How does a small helical protein hold on to a surface where greasy side chains sit right beside polar ones? It has to cover the first kind without stranding the second away from water. That was the problem posed by this site on SixA, a putative phosphohistidine phosphatase from Elusimicrobium minutum.

The target sequence: MIYNLNMTSIIFMRHSYALDALESGAKTDAGRVLSTKGITAAEQASKALELRGVKPVKILSSTLKRAIQTAEITSKHFNVPVKQNIELNGGLPTTKYWQFIKENSVENKTIIVISHNPDISVLISALANEHISLAPAEFAVISFEENFSKAILEPIVKEDLNDVR

The starting design, a 72-residue minibinder: MTLEEQVDKFLKFYFKENGNKETIKKDLDKYVKLFREYAKIVEEIQGVKLNVDSHSDEEIKEEMKEKIKELS

The two are predicted to dock like this:
């Protein structure tokens, strides 16, 4: 799209549907893996992004297995590298979470961030100045003017986000 | 946009997500801290001056208490 040619964009995606720890054969939450539904939903999310003409240059994921799996599916679809980041695991103050994401953005390019609720939903709600809560594999596309001086939320995210309640 | 309006928006966000005003009332120190983080990002992105840092925790708590009553 002409409007995105010279804008920095970030796609904020919640990791996809995961099995609980017992179903995953994991001892802790960190070892939870994507369900079959989660794999399908992540593939569908990647297709939705591609059909919109999104051309990401890299993917940032948390280090948790369910986020890495979501990122690998997305990486295979777009043929871009994944960088795993403990800063995306959850638990940082929102301003530090945002600062990390900004520092890893690429000027006038698009990146994908794959992370966790509540952190990712709180951040995008602050950026958009409205209530947004992501379900698994849902994403928000936000474009920014120079130096992150203004955020522009893409329209389709609102309908996907409102079913949380 | 005023501090009061942003406190209202923030609380409605957490109430909609959690659905329990009693949880917020039990730990106002936590929610003031979360509000300050949220508000700083809103100020950065929207170019508004909420002057969050010029308000004491007690002032923000009092505003939260008033808004929680209104959610009843």
């Amino acid at each position: 799209m002409i409007y995105n040619l010279n804008m920095t964009s970030i796609i904020f995606m919640r990791h996809s549907y995961a099995l609980d720890a017992l179903e995953s054969g994991a001892k802790t939450d960190a070892g939870r893996v994507l369900s079959t539904k989660g794999i399908t939903a992540a593939e569908q999310a990647s297709k939705a992004l591609e059909l919109r003409g999104v051309k990401p240059v890299k993917i940032l994921s948390s280090t948790l297995k369910r986020a890495i799996q979501t990122a690998e599916i997305t990486s295979k679809h777009f043929n871009v590298p994944v960088k795993q980041n403990i800063e995306l695991n959850g638990g940082l103050p929102t301003t530090k979470y945002w600062q990390f994401i900004k520092e890893n953005s690429v000027e006038n390019k698009t990146i994908i961030v794959i992370s966790h609720n509540p952190d990712i939903s709180v951040l995008i709600s602050a950026l958009a100045n409205e209530h947004i809560s992501l379900a698994p594999a849902e994403f928000a596309v936000i474009s920014f003017e120079e130096n992150f001086s203004k955020a522009i939320l893409e329209p389709i995210v609102k309908e996907d986000l409102n079913d949380v309640r | 946009m005023t501090l009061e309006e942003q406190v209202d928006k923030f609380l409605k966000f957490y109430f909609k997500e959690n659905g329990n005003k009693e949880t917020i009332k039990k730990d106002l120190d936590k929610y003031v801290k979360l509000f300050r983080e949220y508000a700083k990002i809103v100020e950065e992105i929207q170019g508004v001056k909420l002057n969050v840092d010029s308000h004491s925790d007690e002032e923000i708590k009092e505003e939260m208490k008033e808004k929680i009553k209104e959610l009843s």

Nothing was measured in a lab: every structure and outcome here is a computational prediction. The binder met the target with helices 1 and 3, and each design made one swap in the best design so far.

The first swap, Q6N, shortened a helix 1 glutamine that hydrogen-bonded to the target's N129. Under Q6N, predicted binding was worse. N6 made no steady contact, and the binder's E44 lost its hydrogen bond to target W98. Asparagine offers the same amide, but probably lacked the reach.

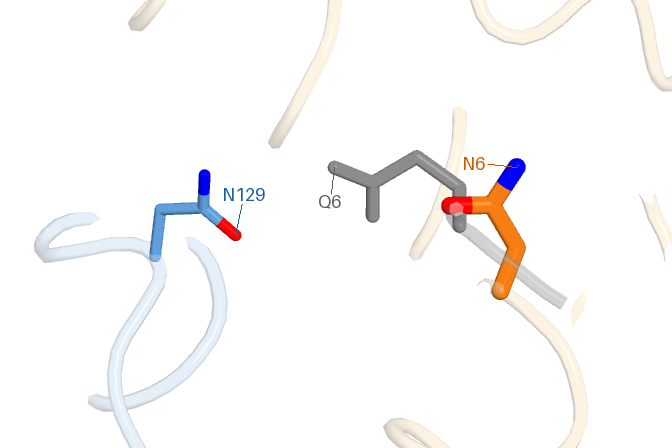
Q6N near target N129, with the old side chain in gray, the new one in orange and the target's residues in blue. Each close-up shows one of several predicted models, with close polar atoms joined by dashes; the text follows the consensus of the predictions, so the two can differ.

K12R replaced a helix 1 lysine that had no steady contact with the target. The variant's affinity was estimated to be higher than the starting design's, and R12 was carried forward. The arginine made no steady contact either, so the contacts don't explain the gain.

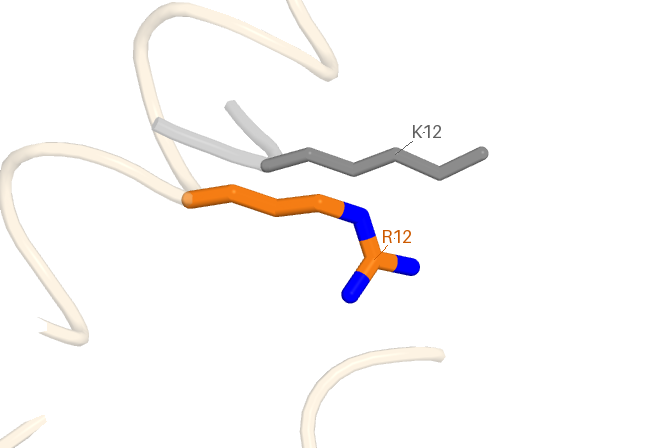
K12R, with no target residue close enough to be drawn.

K9L put leucine in place of a helix 1 lysine that hydrogen-bonded to target N129. Against the best design so far, it was modelled as weaker. L9 rested against the target's H131 instead, apparently a poor trade for the hydrogen bond.

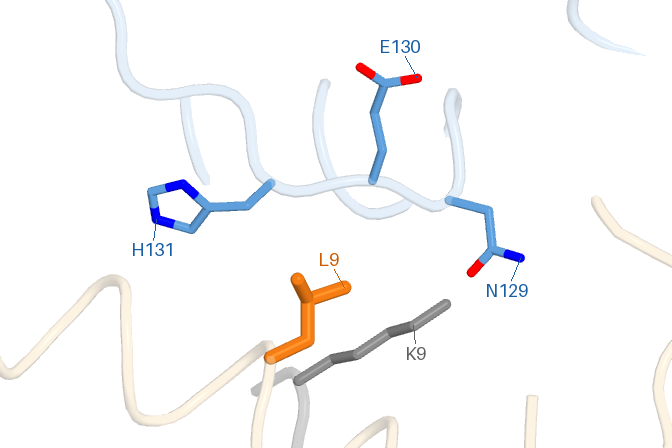
K9L with target N129, E130 and H131.

On helix 3, K40D changed a lysine that lay against target T95. The prediction flagged this design as much looser. D40 only grazed T95. Lysine's long hydrocarbon stem can cover a neighbor in a way that stubby aspartate cannot, though the reversed charge may also have mattered.

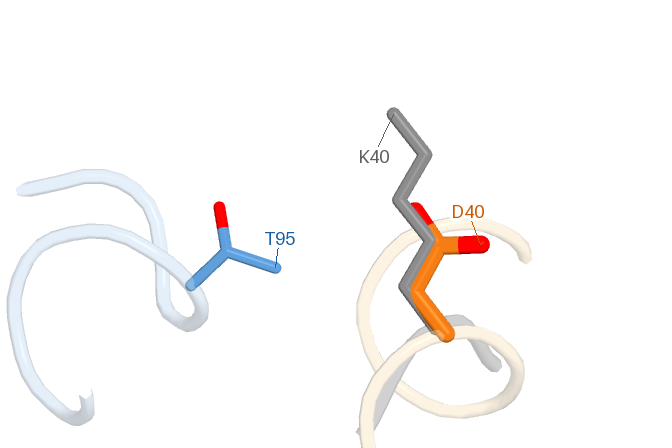
K40D with target T95.

Y14F removed the hydroxyl from a helix 1 tyrosine that brushed target V122. It yielded a binder expected to grip about as firmly. F14 settled against V122, but the hydroxyl seemed to matter little, and the tyrosine stayed.

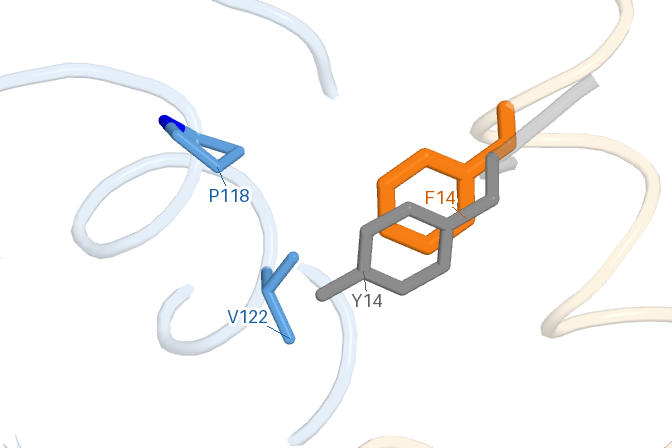
Y14F with target P118 and V122.

E44F replaced a helix 3 glutamate that hydrogen-bonded to the target's W98 and formed a salt bridge with its K102. With this swap, computed binding was far worse. F44 merely skimmed target N147, F148 and S149, while the binder's I41 and I45 lost touch with target L127 and A151, respectively. The ring likely gave up a charge pair without finding a pocket in return.

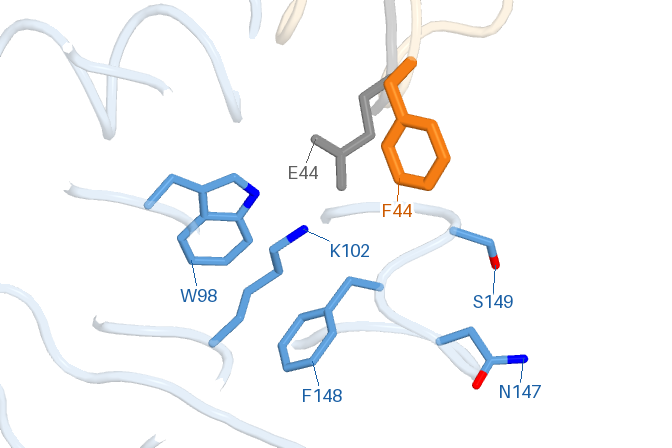
E44F with target W98, K102, N147, F148 and S149.

F13V shrank a helix 1 phenylalanine that packed against target S121, V122 and H131. Estimated affinity rose above that of the best design so far, and V13 joined R12. Valine kept S121 and V122 but let go of H131. Nearby, the binder's R12 picked up target H131, Y14 met target P118, and E17 hydrogen-bonded to target N117, although a few other contacts faded. The smaller side chain may have let the helix seat better.

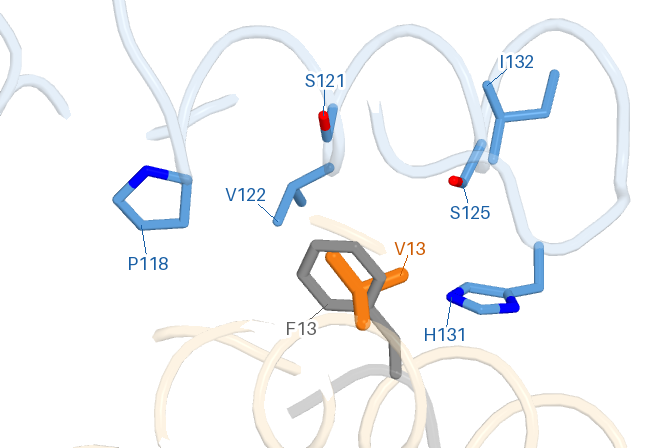
F13V with target P118, S121, V122, S125, H131 and I132.

V13N then put an amide where that valine touched target S121 and V122. The modelled interaction was far weaker. N13 stayed against V122 and gained a hydrogen bond to target S125, which probably could not repay the cost of pulling a polar group out of water.

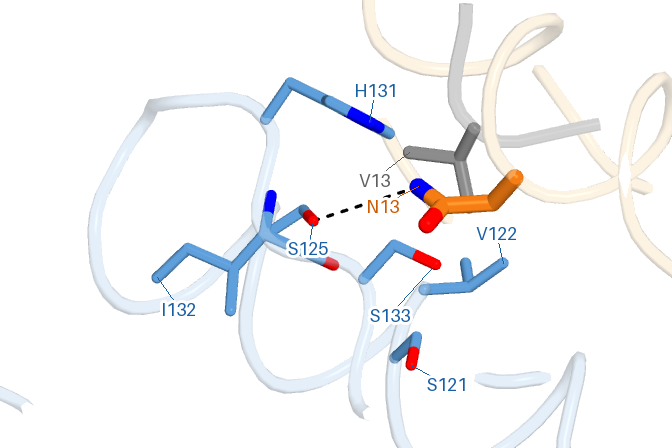
V13N with target S121, V122, S125, H131, I132 and S133.

R12M exchanged the arginine, now lying against target H131, for methionine. The prediction could hardly tell the two designs apart, so R12 remained. M12 also lay against H131, suggesting that a long, flexible side chain could serve here without a positive charge.

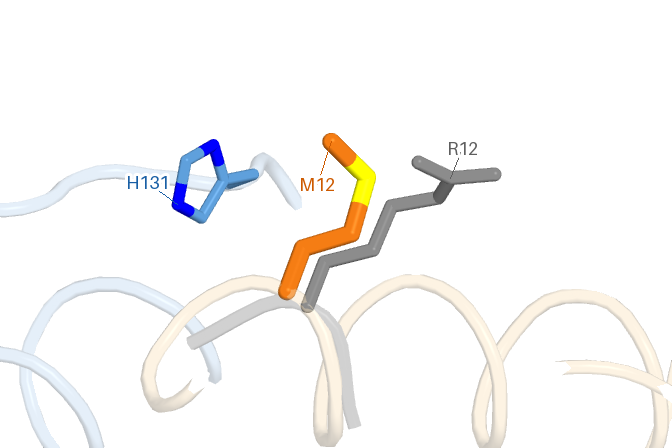
R12M with target H131.

K9D reversed the charge of the lysine that now hydrogen-bonded to both the backbone and side chain of target N129. The resulting binder was expected to hold on far less firmly. D9 had no steady contact, and the binder's Q6 lost its bond to N129 too. Like leucine, aspartate cannot donate a hydrogen bond from its side chain, and its charge may have added a penalty near the target's E130.

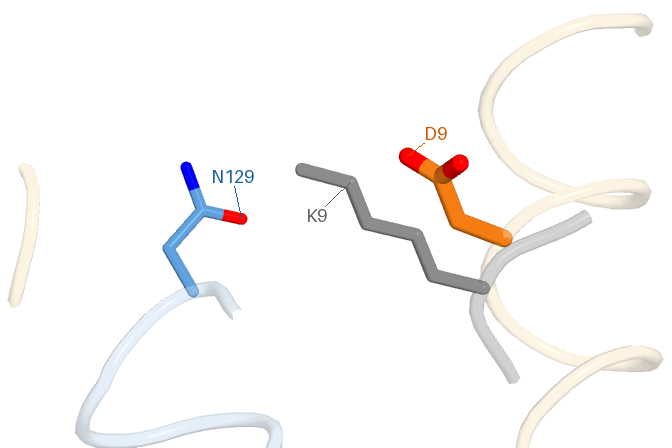
K9D with target N129.

I45Y enlarged a helix 3 isoleucine that sat against target L127 and A151. Under this swap, binding was predicted to be worse. Y45 kept those neighbors, reached target F144 and F148, and hydrogen-bonded to target W98. But the salt bridge between binder E44 and target K102 disappeared, so the bulkier ring may have gained its contacts at a neighbor's expense.

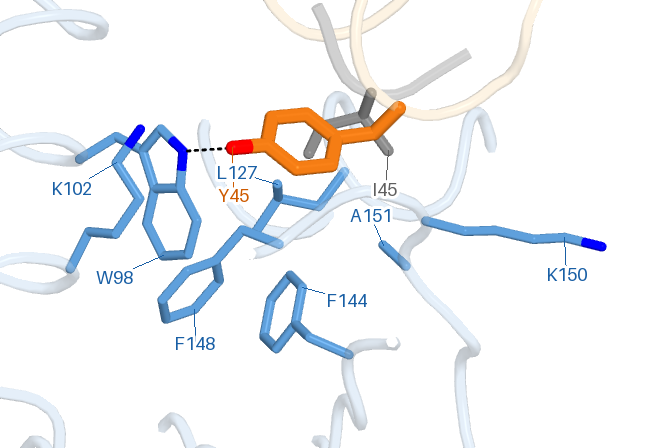
I45Y with target W98, K102, L127, F144, F148, K150 and A151.

E37T changed a helix 3 glutamate that lay along target P93, T94 and T95 and hydrogen-bonded to both the backbone and side chain of T95. Its estimated affinity was far below that of the best design so far. T37 still touched T95 and bonded to the backbone of T94, but the bonds to T95 were gone. Glutamate's length and carboxylate seemed well suited to the start of this target helix, where backbone NH groups need partners.

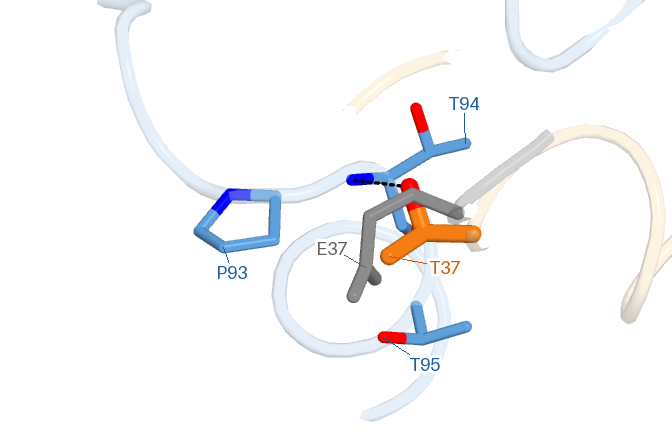
E37T with target P93, T94 and T95.

K16D replaced a helix 1 lysine that made only glancing contact with target S133. The design was modelled as stronger, and D16 was carried forward with R12 and V13. The aspartate tucked against S133 and hydrogen-bonded to both it and target H131. A short hydrogen-bond acceptor apparently fit this polar loop better than a long, mobile donor.

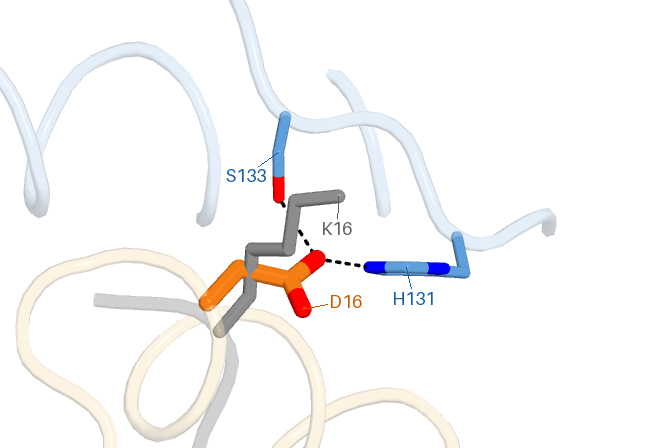
K16D with target H131 and S133.

R12I put isoleucine in place of the arginine resting on target H131. This one was flagged as much looser in the prediction. I12 still touched H131, but binder K9 lost a hydrogen bond to target N129, and D16 lost its bond to target S133. Since methionine had been tolerated, albeit before D16 arrived, the likelier culprit was isoleucine's branching close to the backbone rather than the missing charge.

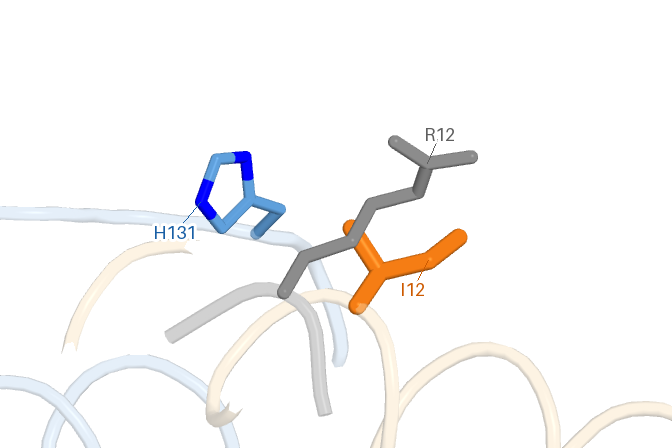
R12I with target H131.

E37V returned to the glutamate bonded to target T95. It gave a binder expected to grip less firmly. V37 touched target T94 and T95 without hydrogen-bonding, and the binder's Y38 and K40 slipped off target V122 and T95, respectively. Both replacements lost the bonds to T95, the probable common cause, though the contacts don't explain why valine suffered less than threonine.

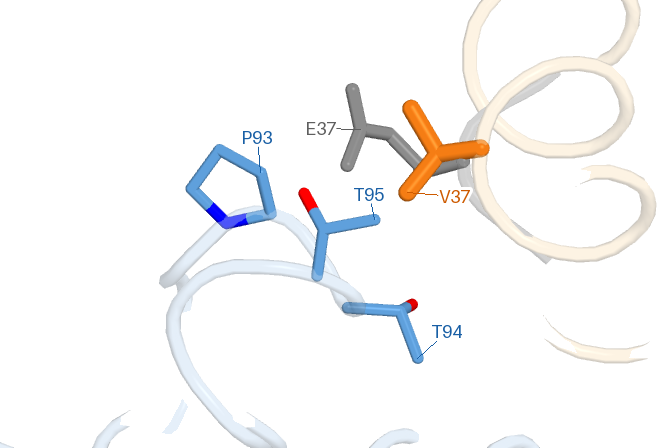
E37V with target P93, T94 and T95.

M1Q altered the binder's first residue, which leaned on target N129 from just ahead of helix 1. Computed binding was essentially unaffected, and M1 stayed. Q1 made no steady contact, while binder E44 regained its bond to target W98. The end of the chain probably contributed little.

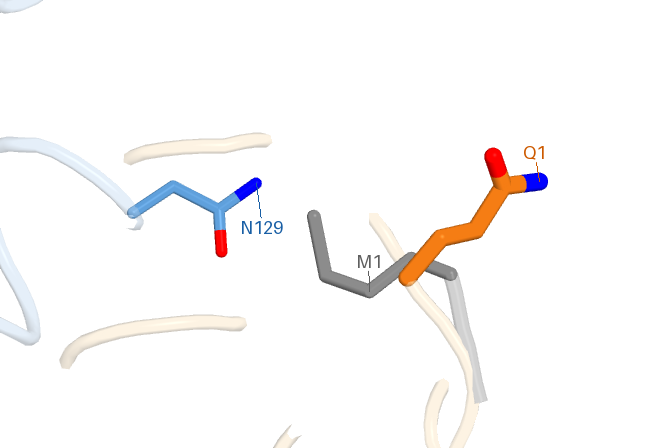
M1Q with target N129.

I41H changed a helix 3 isoleucine nestled among target T95, W98, A126 and L127. The variant's estimated affinity was far lower. Its placement on the target was too uncertain for any contacts to be read. A flat, polar ring was presumably a poor match for this largely hydrophobic patch.

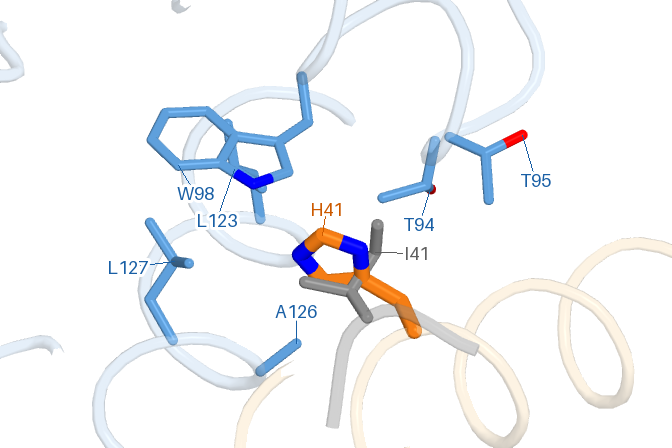
I41H with target T94, T95, W98, L123, A126 and L127.

D16F replaced the aspartate that hydrogen-bonded to target H131 and S133. Against the best design so far, the modelled binding was far weaker. F16 lay against S133 but could make neither bond, supporting the idea that this spot rewarded hydrogen bonding over bulk.

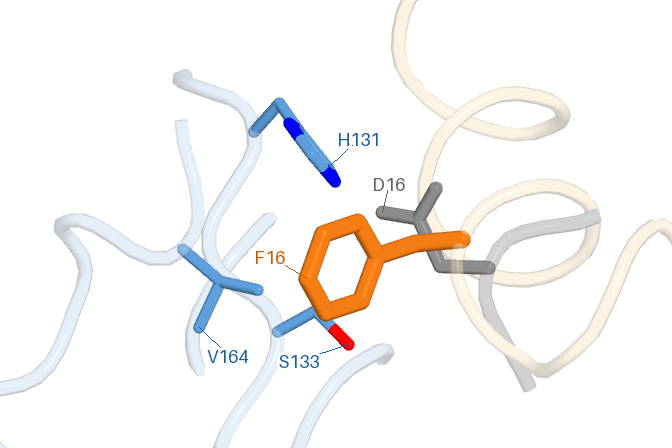
D16F with target H131, S133 and V164.

V13T turned one methyl of the valine touching target S121 and V122 into a hydroxyl. The prediction marked it as much looser. T13 kept both contacts and added a hydrogen bond to target H131, while binder D16 lost its bond to target S133. With the shape nearly unchanged, polarity was the likely problem, as with asparagine.

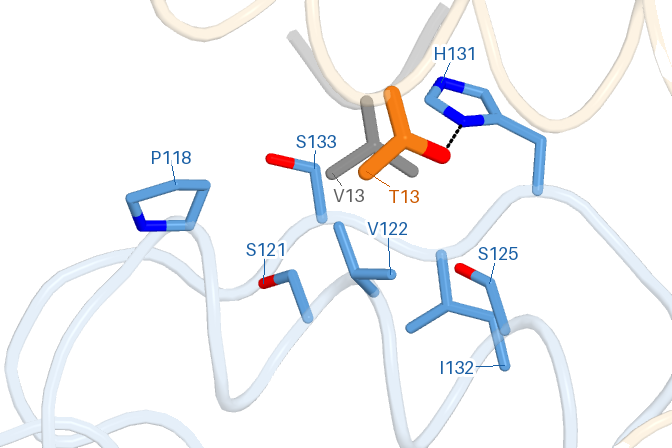
V13T with target P118, S121, V122, S125, H131, I132 and S133.

The best design overall carried K12R, F13V and K16D. It had a confidently modelled interface and was predicted to bind far better than the starting design.

Its sequence: MTLEEQVDKFLRVYFDENGNKETIKKDLDKYVKLFREYAKIVEEIQGVKLNVDSHSDEEIKEEMKEKIKELS

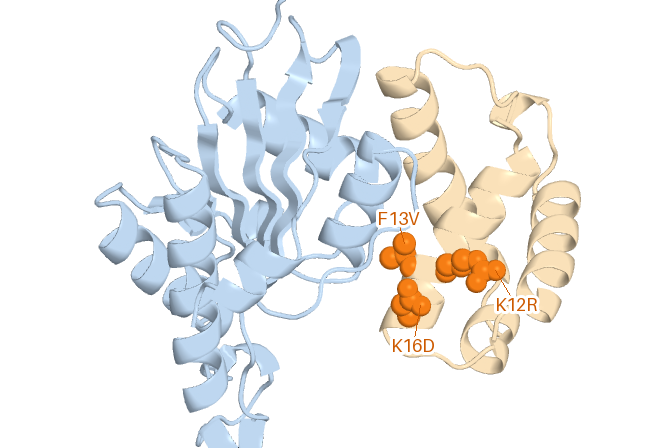
The whole final complex, with the target in pale blue, the binder in pale orange and the side chains that differ from the start as orange spheres.

So what does this target want? On binder helix 3, the predictions favor isoleucines at 41 and 45, together covering the target's W98, A126, L127 and A151. Around them belong long, charged side chains: E37 to hydrogen-bond with target T95, K40 to lie against it, and E44 to pair with target K102. Binder Y38, V42 and Q46 also touched the target but were never varied.

On helix 1, the predictions favor a small nonpolar residue at 13 against target S121 and V122, and aspartate at 16 for target H131 and S133. Binder Q6 and K9 supply long hydrogen-bonding side chains for target N129, and position 12 suits arginine or methionine beside target H131. Positions 1 and 14 tolerated the swaps tried.

The things to avoid, by these predictions, are polar groups at binder positions 13 and 41, aromatic rings at 16, 44 and 45, isoleucine at 12, and shorter side chains at 6, 9, 37 and 40. New contacts alone were a poor guide: several swaps gained a hydrogen bond and still fared worse.